Q: What is the target, and where does the binder sit?

A: It is an alpha/beta hydrolase from Nocardiaceae, possibly one domain of a larger protein. A 91-residue minibinder lies against a patch of its helices and loops, mainly using its own opening loop and first helix. All structures and binding effects discussed here are computed predictions, not measurements.

Q: The target sequence is: MVRTPDGTPGGLTVETPSLYVREIGSGPRTVVLLHGFSDHGGTWCKVEPALAEQHRILVVDLPGFGRSSHHWTAPVLDHYVDVLDDLLADIPEPVSFVGNSLGAVTSLLFASTHPSRVDRVVLADMPGMTGIPRLWTRGAQVPTAISRALALPVPAPVMQRAIGALYARAAMHRPERMDSAVRAAFSANFATRKQIDTMLAVGRRAIGELGRLPIPAMVHALDMPALLIWGAHDRLTPAHAARRVAVGSKRRVVVIPDAGHCPQLDAPSEFLAAVLPFLE

The starting binder is: MKLNDLSFKSPDLSKQFVKFFLLGLKLEREEKNGEKEPLTEKDRQIARNFIKAVKKDATPEEKKDLKKYYLYQKRYFDDDEIIDELDDVFG

A model of the two together, with the target as the first chain:
Amino acid sequence: MVRTPDGTPGGLTVETPSLYVREIGSGPRTVVLLHGFSDHGGTWCKVEPALAEQHRILVVDLPGFGRSSHHWTAPVLDHYVDVLDDLLADIPEPVSFVGNSLGAVTSLLFASTHPSRVDRVVLADMPGMTGIPRLWTRGAQVPTAISRALALPVPAPVMQRAIGALYARAAMHRPERMDSAVRAAFSANFATRKQIDTMLAVGRRAIGELGRLPIPAMVHALDMPALLIWGAHDRLTPAHAARRVAVGSKRRVVVIPDAGHCPQLDAPSEFLAAVLPFLE
Amino acid sequence: MKLNDLSFKSPDLSKQFVKFFLLGLKLEREEKNGEKEPLTEKDRQIARNFIKAVKKDATPEEKKDLKKYYLYQKRYFDDDEIIDELDDVFG
């Protein structure tokens, strides 16, 4: 974890930290923001100012992504929970989580296994309520050597551009509306083959692990208030999953009409309208 | 057993089963990875809370479903006392 006394990245040398975390804002409650597969903490950029007005927020790059270490351990989801447990060891009060996609699954698993550490959870565009797409599981079964061989003739800059374009198409209802600075910040995380290889390896393991979790049962067994959000135009985790949620005093569901897989980027005002009152 | 259809009438039973299920997955992965450790006291407490919830709240039909799951996962619990307690519940 990298923090300095004045909040700037510090030191005479720069090393990739085991866990890269940005701390922003202040308040009586801490909110942890967890990005999805392939993504990074920059996914929260449009909502950070509003959240930071009322909360101390911790914007995490999960291991294998963004500015965090490319060292990761299987089981990936257990490793993420352990890393978050260590991060929160110095924070005695329960925290809230806001997670997108893989980050939502990670939030759910942490809240299920450490319920006394969690005040409330926001689960955005979470896979698993209606099963895992067969295309994802079939893609995860492709051997690593075959995947590398197929990618070997493609120059890294071409792969980087393709990954950025796929990200925009997944994240946004209308990909052309993605801020070029947001897309550039995402793409910068895939400048090298090592970064791309890490993404693929983590994704393969995480999909397999996700398929063994009883996601609907876990959601319905949560001890704390939960807000579940889907973008109505999510191409990866379709919003019809919202119908599986047993709504009640502790569970609320919002479907954002004009948003894709990353409503925090695609419809930040509507995302905040749901999330800010829920976190108070 | 279908993971997406897994539910019980008692909220407490559902919560304790989720914790027990996640423990079972952890133990399975540890054994398959050659990292098997004896159950911790925290692990034993998860199992005992589940046993208590089954005794208190499980219907006969739910108990049959839970027994099927337990018999599959039993091999990963390396603790004779906990195994005896689970065996007694599911008879």

Each step alters the incumbent, the best design so far. First come N4I and V18S. The binder's loop residue N4 has a backbone hydrogen bond to target R244, and V18, in its first helix, rests against target A217, M218 and A221. Can the pair be regarded as beneficial?

A: No, it is predicted to be highly detrimental, and the starting design stays. The variant has no reliable pose from which to read contacts. Serine may suit that nonpolar patch poorly, and isoleucine lacks asparagine's polar amide, but their effects cannot be separated.

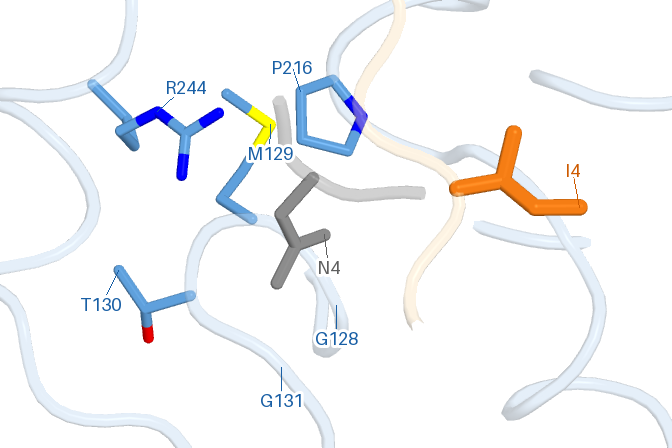
N4I is overlaid on the earlier pose near target G128–G131, P216 and R244, with the old side chain gray, the new one orange and target residues blue. Here and below, any dashes link polar atoms that lie close in one sampled model; the text counts only contacts that most of the models share.

Q: R29, in the first helix, touches target P75 and forms a salt bridge with D78. Should R29K be avoided?

A: No, it greatly boosts predicted binding and joins the incumbent. K29 bridges to both D78 and D82, so lysine's compact charged tip may fit this acidic pair better. Shifts elsewhere could also contribute: binder L3 gains a backbone hydrogen bond with target G211 and F21 reaches L213, although the N4–R244 bond and a salt bridge from binder E28 to target R212 disappear.

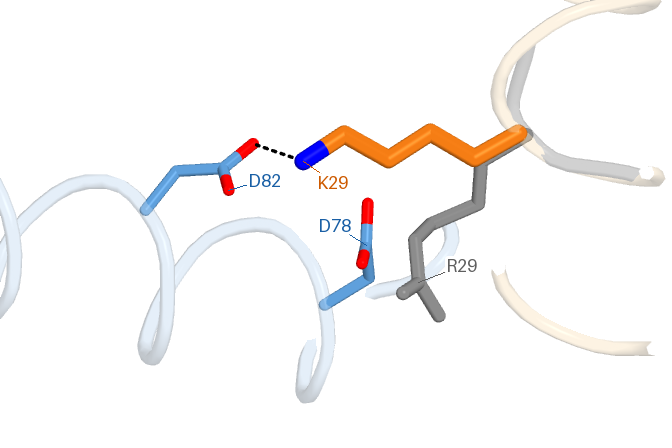
R29K is shown beside target D78 and D82, with the old binder overlaid on the new pose.

Q: Besides that bond to G211, L3 lies against target R212 and P214. In the first helix, F21 covers L213 and P214. Suppose L3I and F21H were present. Would the binder be poorer?

A: No, it is predicted to be about as good, and the incumbent stays. I3 loses the G211 bond but touches R212, L213 and P214. H21 keeps P214 and hydrogen-bonds to the R212 backbone. Similar shapes may preserve the fit, though one substitution could be offsetting the other.

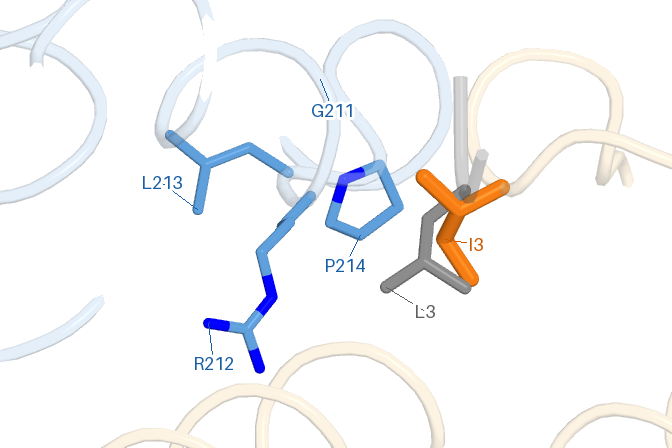
L3I is shown beside target G211, R212, L213 and P214.

Q: K32, further along that helix, touches target P75 and hydrogen-bonds to the A74 backbone. Would ordering K32S give me a better binder?

A: No, a worse one by prediction, so K32 stays. S32 makes no lasting contact, probably because serine is too short to span the gap. The L3–G211 bond also goes.

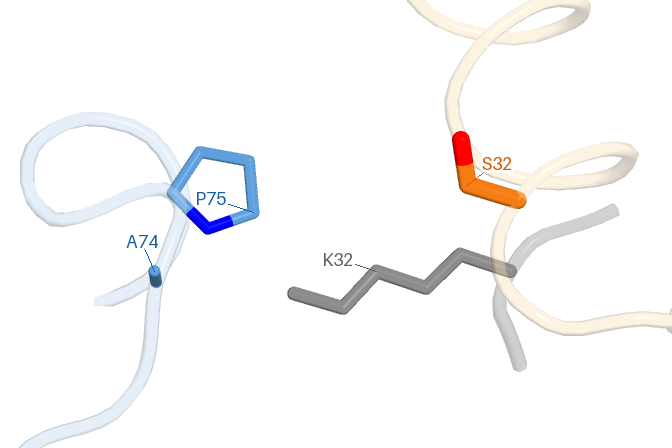
K32S is shown near target A74 and P75.

Q: N4 now sits against target G211 and hydrogen-bonds to the L213 backbone. Does N4Y reduce the binder's hold?

A: Yes, the modelled hold is reduced, and N4 stays. Y4 lies against T130 and G131 instead, with a backbone hydrogen bond to R244, while L3 loses its G211 bond. The bulky ring may displace the loop from a spot that suits a small amide.

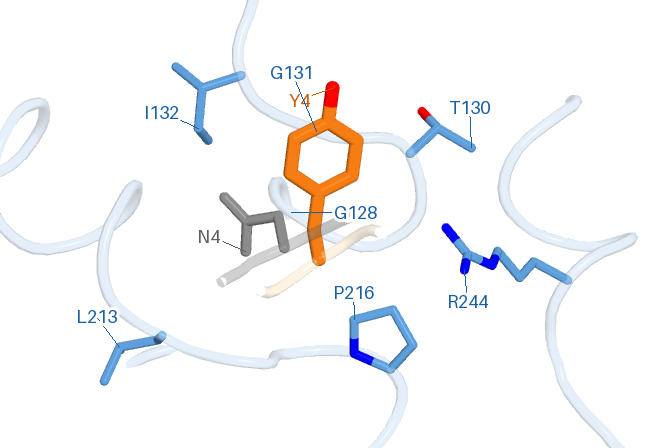
N4Y is shown among target residues including T130, G131, L213 and R244.

Q: L22, in the first helix, contacts target S112. Can L22N be regarded as beneficial?

A: No, it is predicted to be inconsequential and is not adopted. N22 hydrogen-bonds to the side chain and backbone of S112 and touches T113. Those bonds may only repay the cost of taking a polar group out of water.

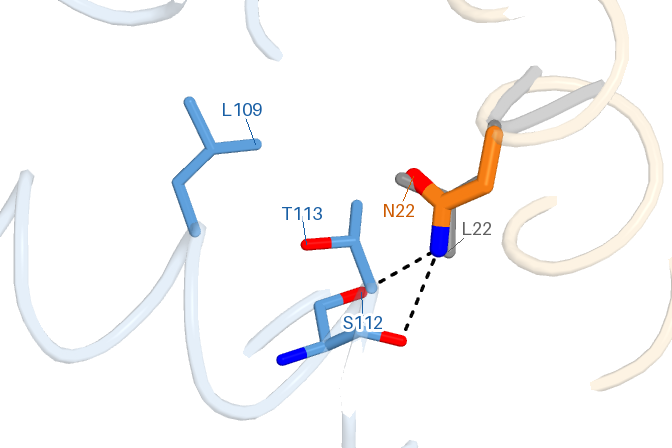
L22N is shown beside target L109, S112 and T113.

Q: K15, in the same helix, grazes target D223, while K29 pairs with D78 and D82. Should K15R with K29R be avoided?

A: Yes, predicted binding drops sharply, and both lysines stay. R15 only brushes A221, and R29 touches D78 without either salt bridge. Binder F17 also loses P214, and F21 loses L213. Undoing the beneficial R29K plausibly explains much of this, but K15R's share is unknown.

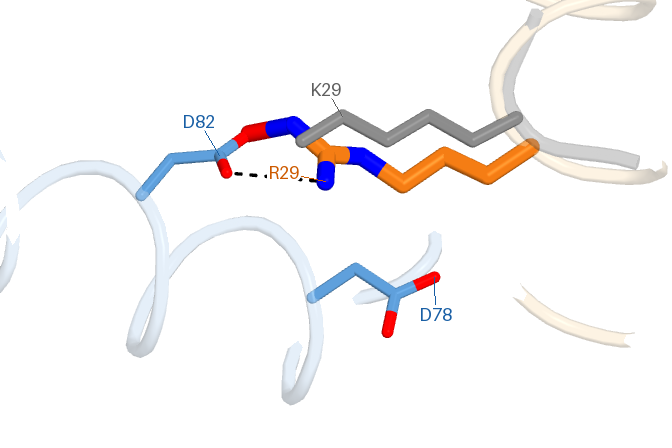
K29R is shown beside target D78 and D82.

Q: F21 covers target L213 and P214, and L22 meets S112. Suppose F21W and L22F were present. Would the binder be poorer?

A: Yes, it is predicted to be poorer, so neither is kept. W21 retains P214 and bonds to the R212 backbone, while F22 reaches L109, L213 and M218. However, the V18–A221, K29–D82 and L3–G211 contacts vanish. The added bulk may shift the helix, though neither substitution can be blamed individually.

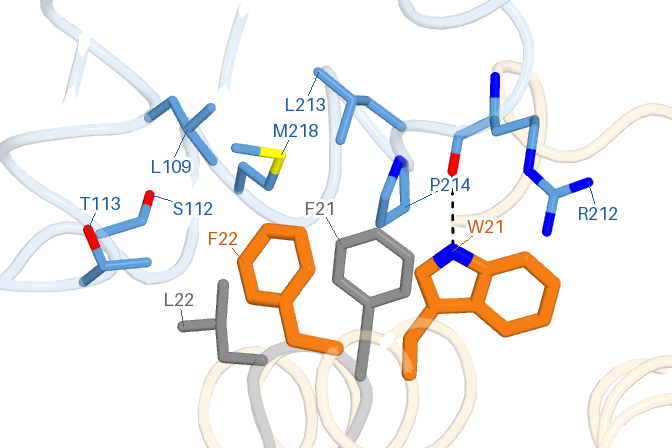
F21W and L22F are shown among target residues including L109, R212, L213, P214 and M218.

Q: Take that same F21, on L213 and P214. Would ordering F21A give me a better binder?

A: No, the prediction is a far worse one, and F21 stays. A21 scarcely reaches P214, V18 loses A221, and binder K32 comes near the likewise positive target R212. A methyl group probably leaves bare the nonpolar surface that a ring covers, which fits the histidine and tryptophan variants suffering less.

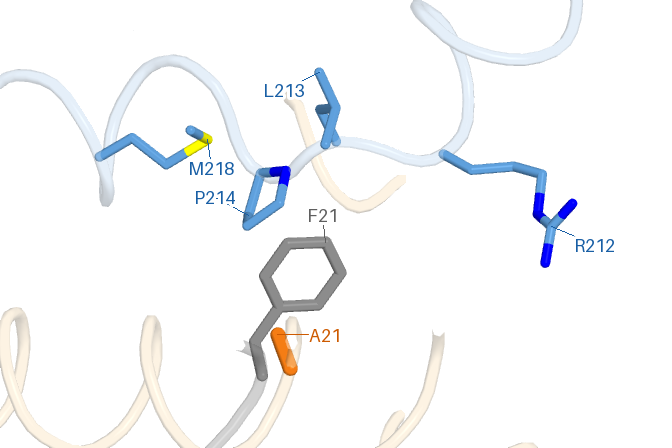
F21A is shown beside target R212, L213, P214 and M218.

Q: L25, a helical turn further on, makes only slight contact with target L109. Does L25K reduce the hold?

A: No, the predicted hold becomes firmer, and K25 enters the incumbent. It forms a salt bridge with D78, apparently turning an underused position into a partner for the acidic patch. N4 also gains a hydrogen bond to the target's L210 backbone.

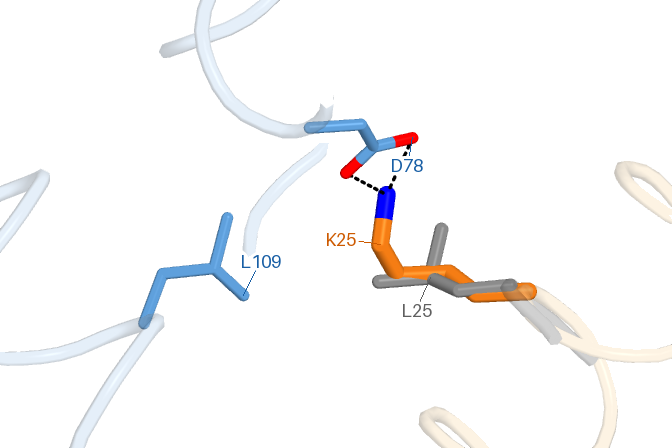
L25K is shown beside target D78 and L109.

Q: In the opening loop, K2 skims target G211 and S7 skims R244. Can K2N with S7R be regarded as beneficial?

A: Yes, the pair is predicted to be beneficial, and both are carried forward. N2 still only skims G211, while R7 brings its positive charge close to R244, which would ordinarily repel it. These contacts don't explain the gain, and neither substitution is tested alone.

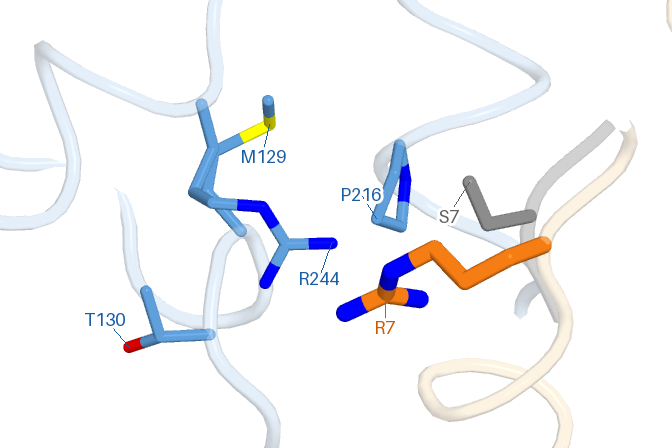
S7R is shown beside target M129, T130, P216 and R244.

Q: V89, in the binder's fourth helix, has no persistent contact with the target. Should V89A be avoided?

A: Not necessarily; it is neutral in the predictions, and the incumbent is unchanged. A89 makes no steady contact either, as seems natural away from the interface.

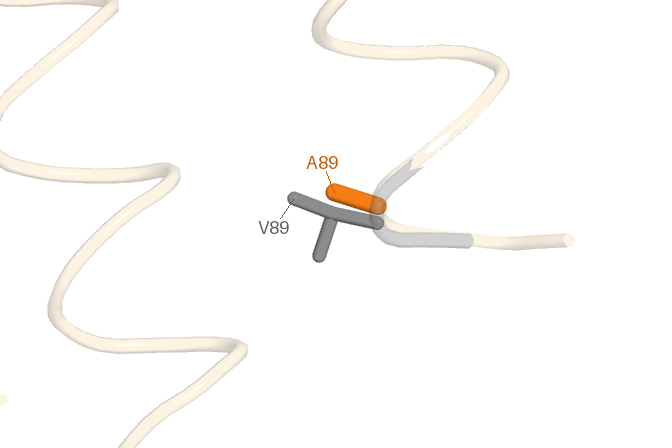
V89A is shown with no target residue close enough to draw.

Q: L3 has its backbone bond with target G211 and rests on R212 and P214. Suppose L3F were present. Would the binder be poorer?

A: Yes, poorer by prediction, so L3 stays. F3 keeps G211 and R212 but loses P214. Since isoleucine retains P214 in the earlier neutral pair, a branched aliphatic chain may fit here better than a flat ring.

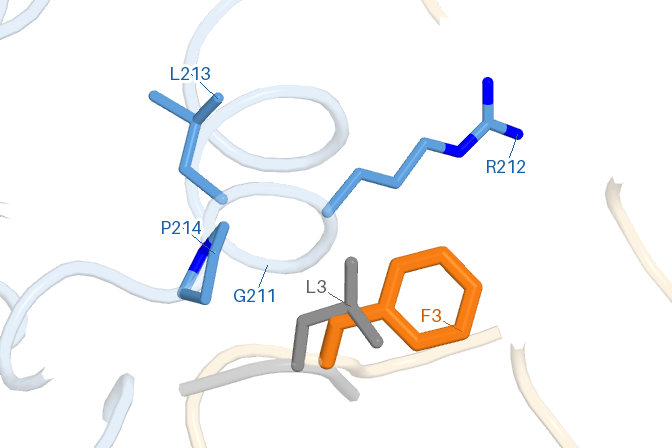
L3F is shown beside target G211, R212, L213 and P214.

Q: P11, near the start of the first helix, makes no regular contact with the target. Would ordering P11Q give me a better binder?

A: Yes, a better one is predicted, and Q11 joins the incumbent. It lies against target H220 and hydrogen-bonds to its backbone. Binder F8 also gains contact with A217 and a backbone hydrogen bond to H220. Glutamine offers reach and hydrogen-bond donors that proline lacks, and may let the adjoining loop settle closer.

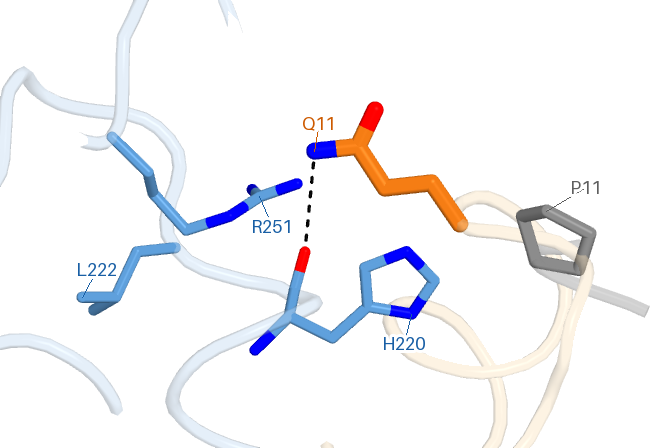
P11Q is shown beside target H220, L222 and R251.

Q: Next door, loop residue S10 just brushes target H220. Does S10N reduce the hold?

A: No, the predicted hold is essentially unaffected, and S10 stays. N10 also just brushes H220, so exchanging these small polar residues seems to matter little.

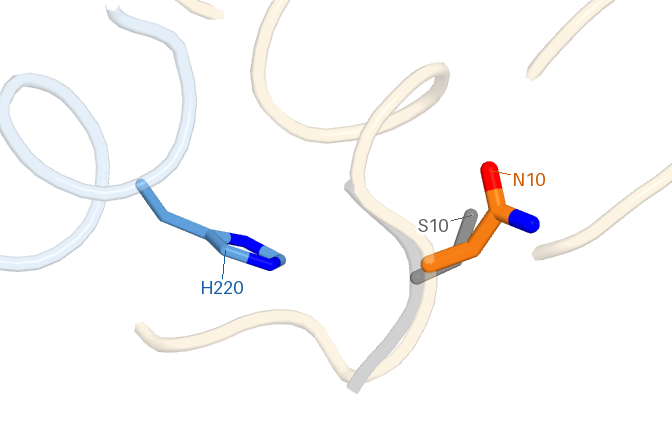
S10N is shown near target H220.

Q: Which design is best overall?

A: The one carrying K2N, S7R, P11Q, L25K and R29K, with a confidently modelled interface and far better predicted binding than the start. Its sequence is: MNLNDLRFKSQDLSKQFVKFFLLGKKLEKEEKNGEKEPLTEKDRQIARNFIKAVKKDATPEEKKDLKKYYLYQKRYFDDDEIIDELDDVFG

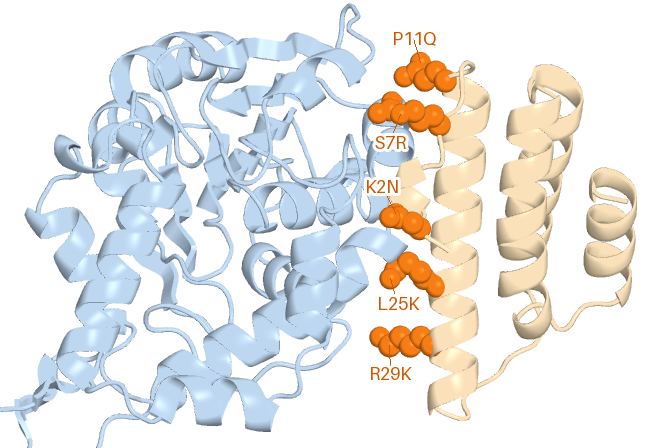
The final complex shows the target in pale blue, the binder in pale orange and the side chains that differ from the start as orange spheres.

Q: What does this target want from a binder?

A: The predictions favor a nonpolar center, with binder F21 on target L213 and P214, alongside F17 on P214 and A217, and V18 on A217, M218 and A221. The last two are never tested alone.

Around it, they favor polar side chains that reach the target's backbone: N4 to L210 and L213, and Q11 to H220. R7 bonds to the backbones of M129 and R244 in the final model, though its benefit is seen only together with N2. Position 3 appears to suit a branched aliphatic residue against P214.

Lysines are favored at 25, facing the acidic D78, and at 29 and 32, although those two are not among the final model's main contacts. K15 pairs with D223. Positions 10, 22 and 89 tolerate the single substitutions tried.

The predictions argue against alanine at 21, serine at 32, arginine at 29, aromatic rings at 3 or 4, and enlarging 21 and 22 together.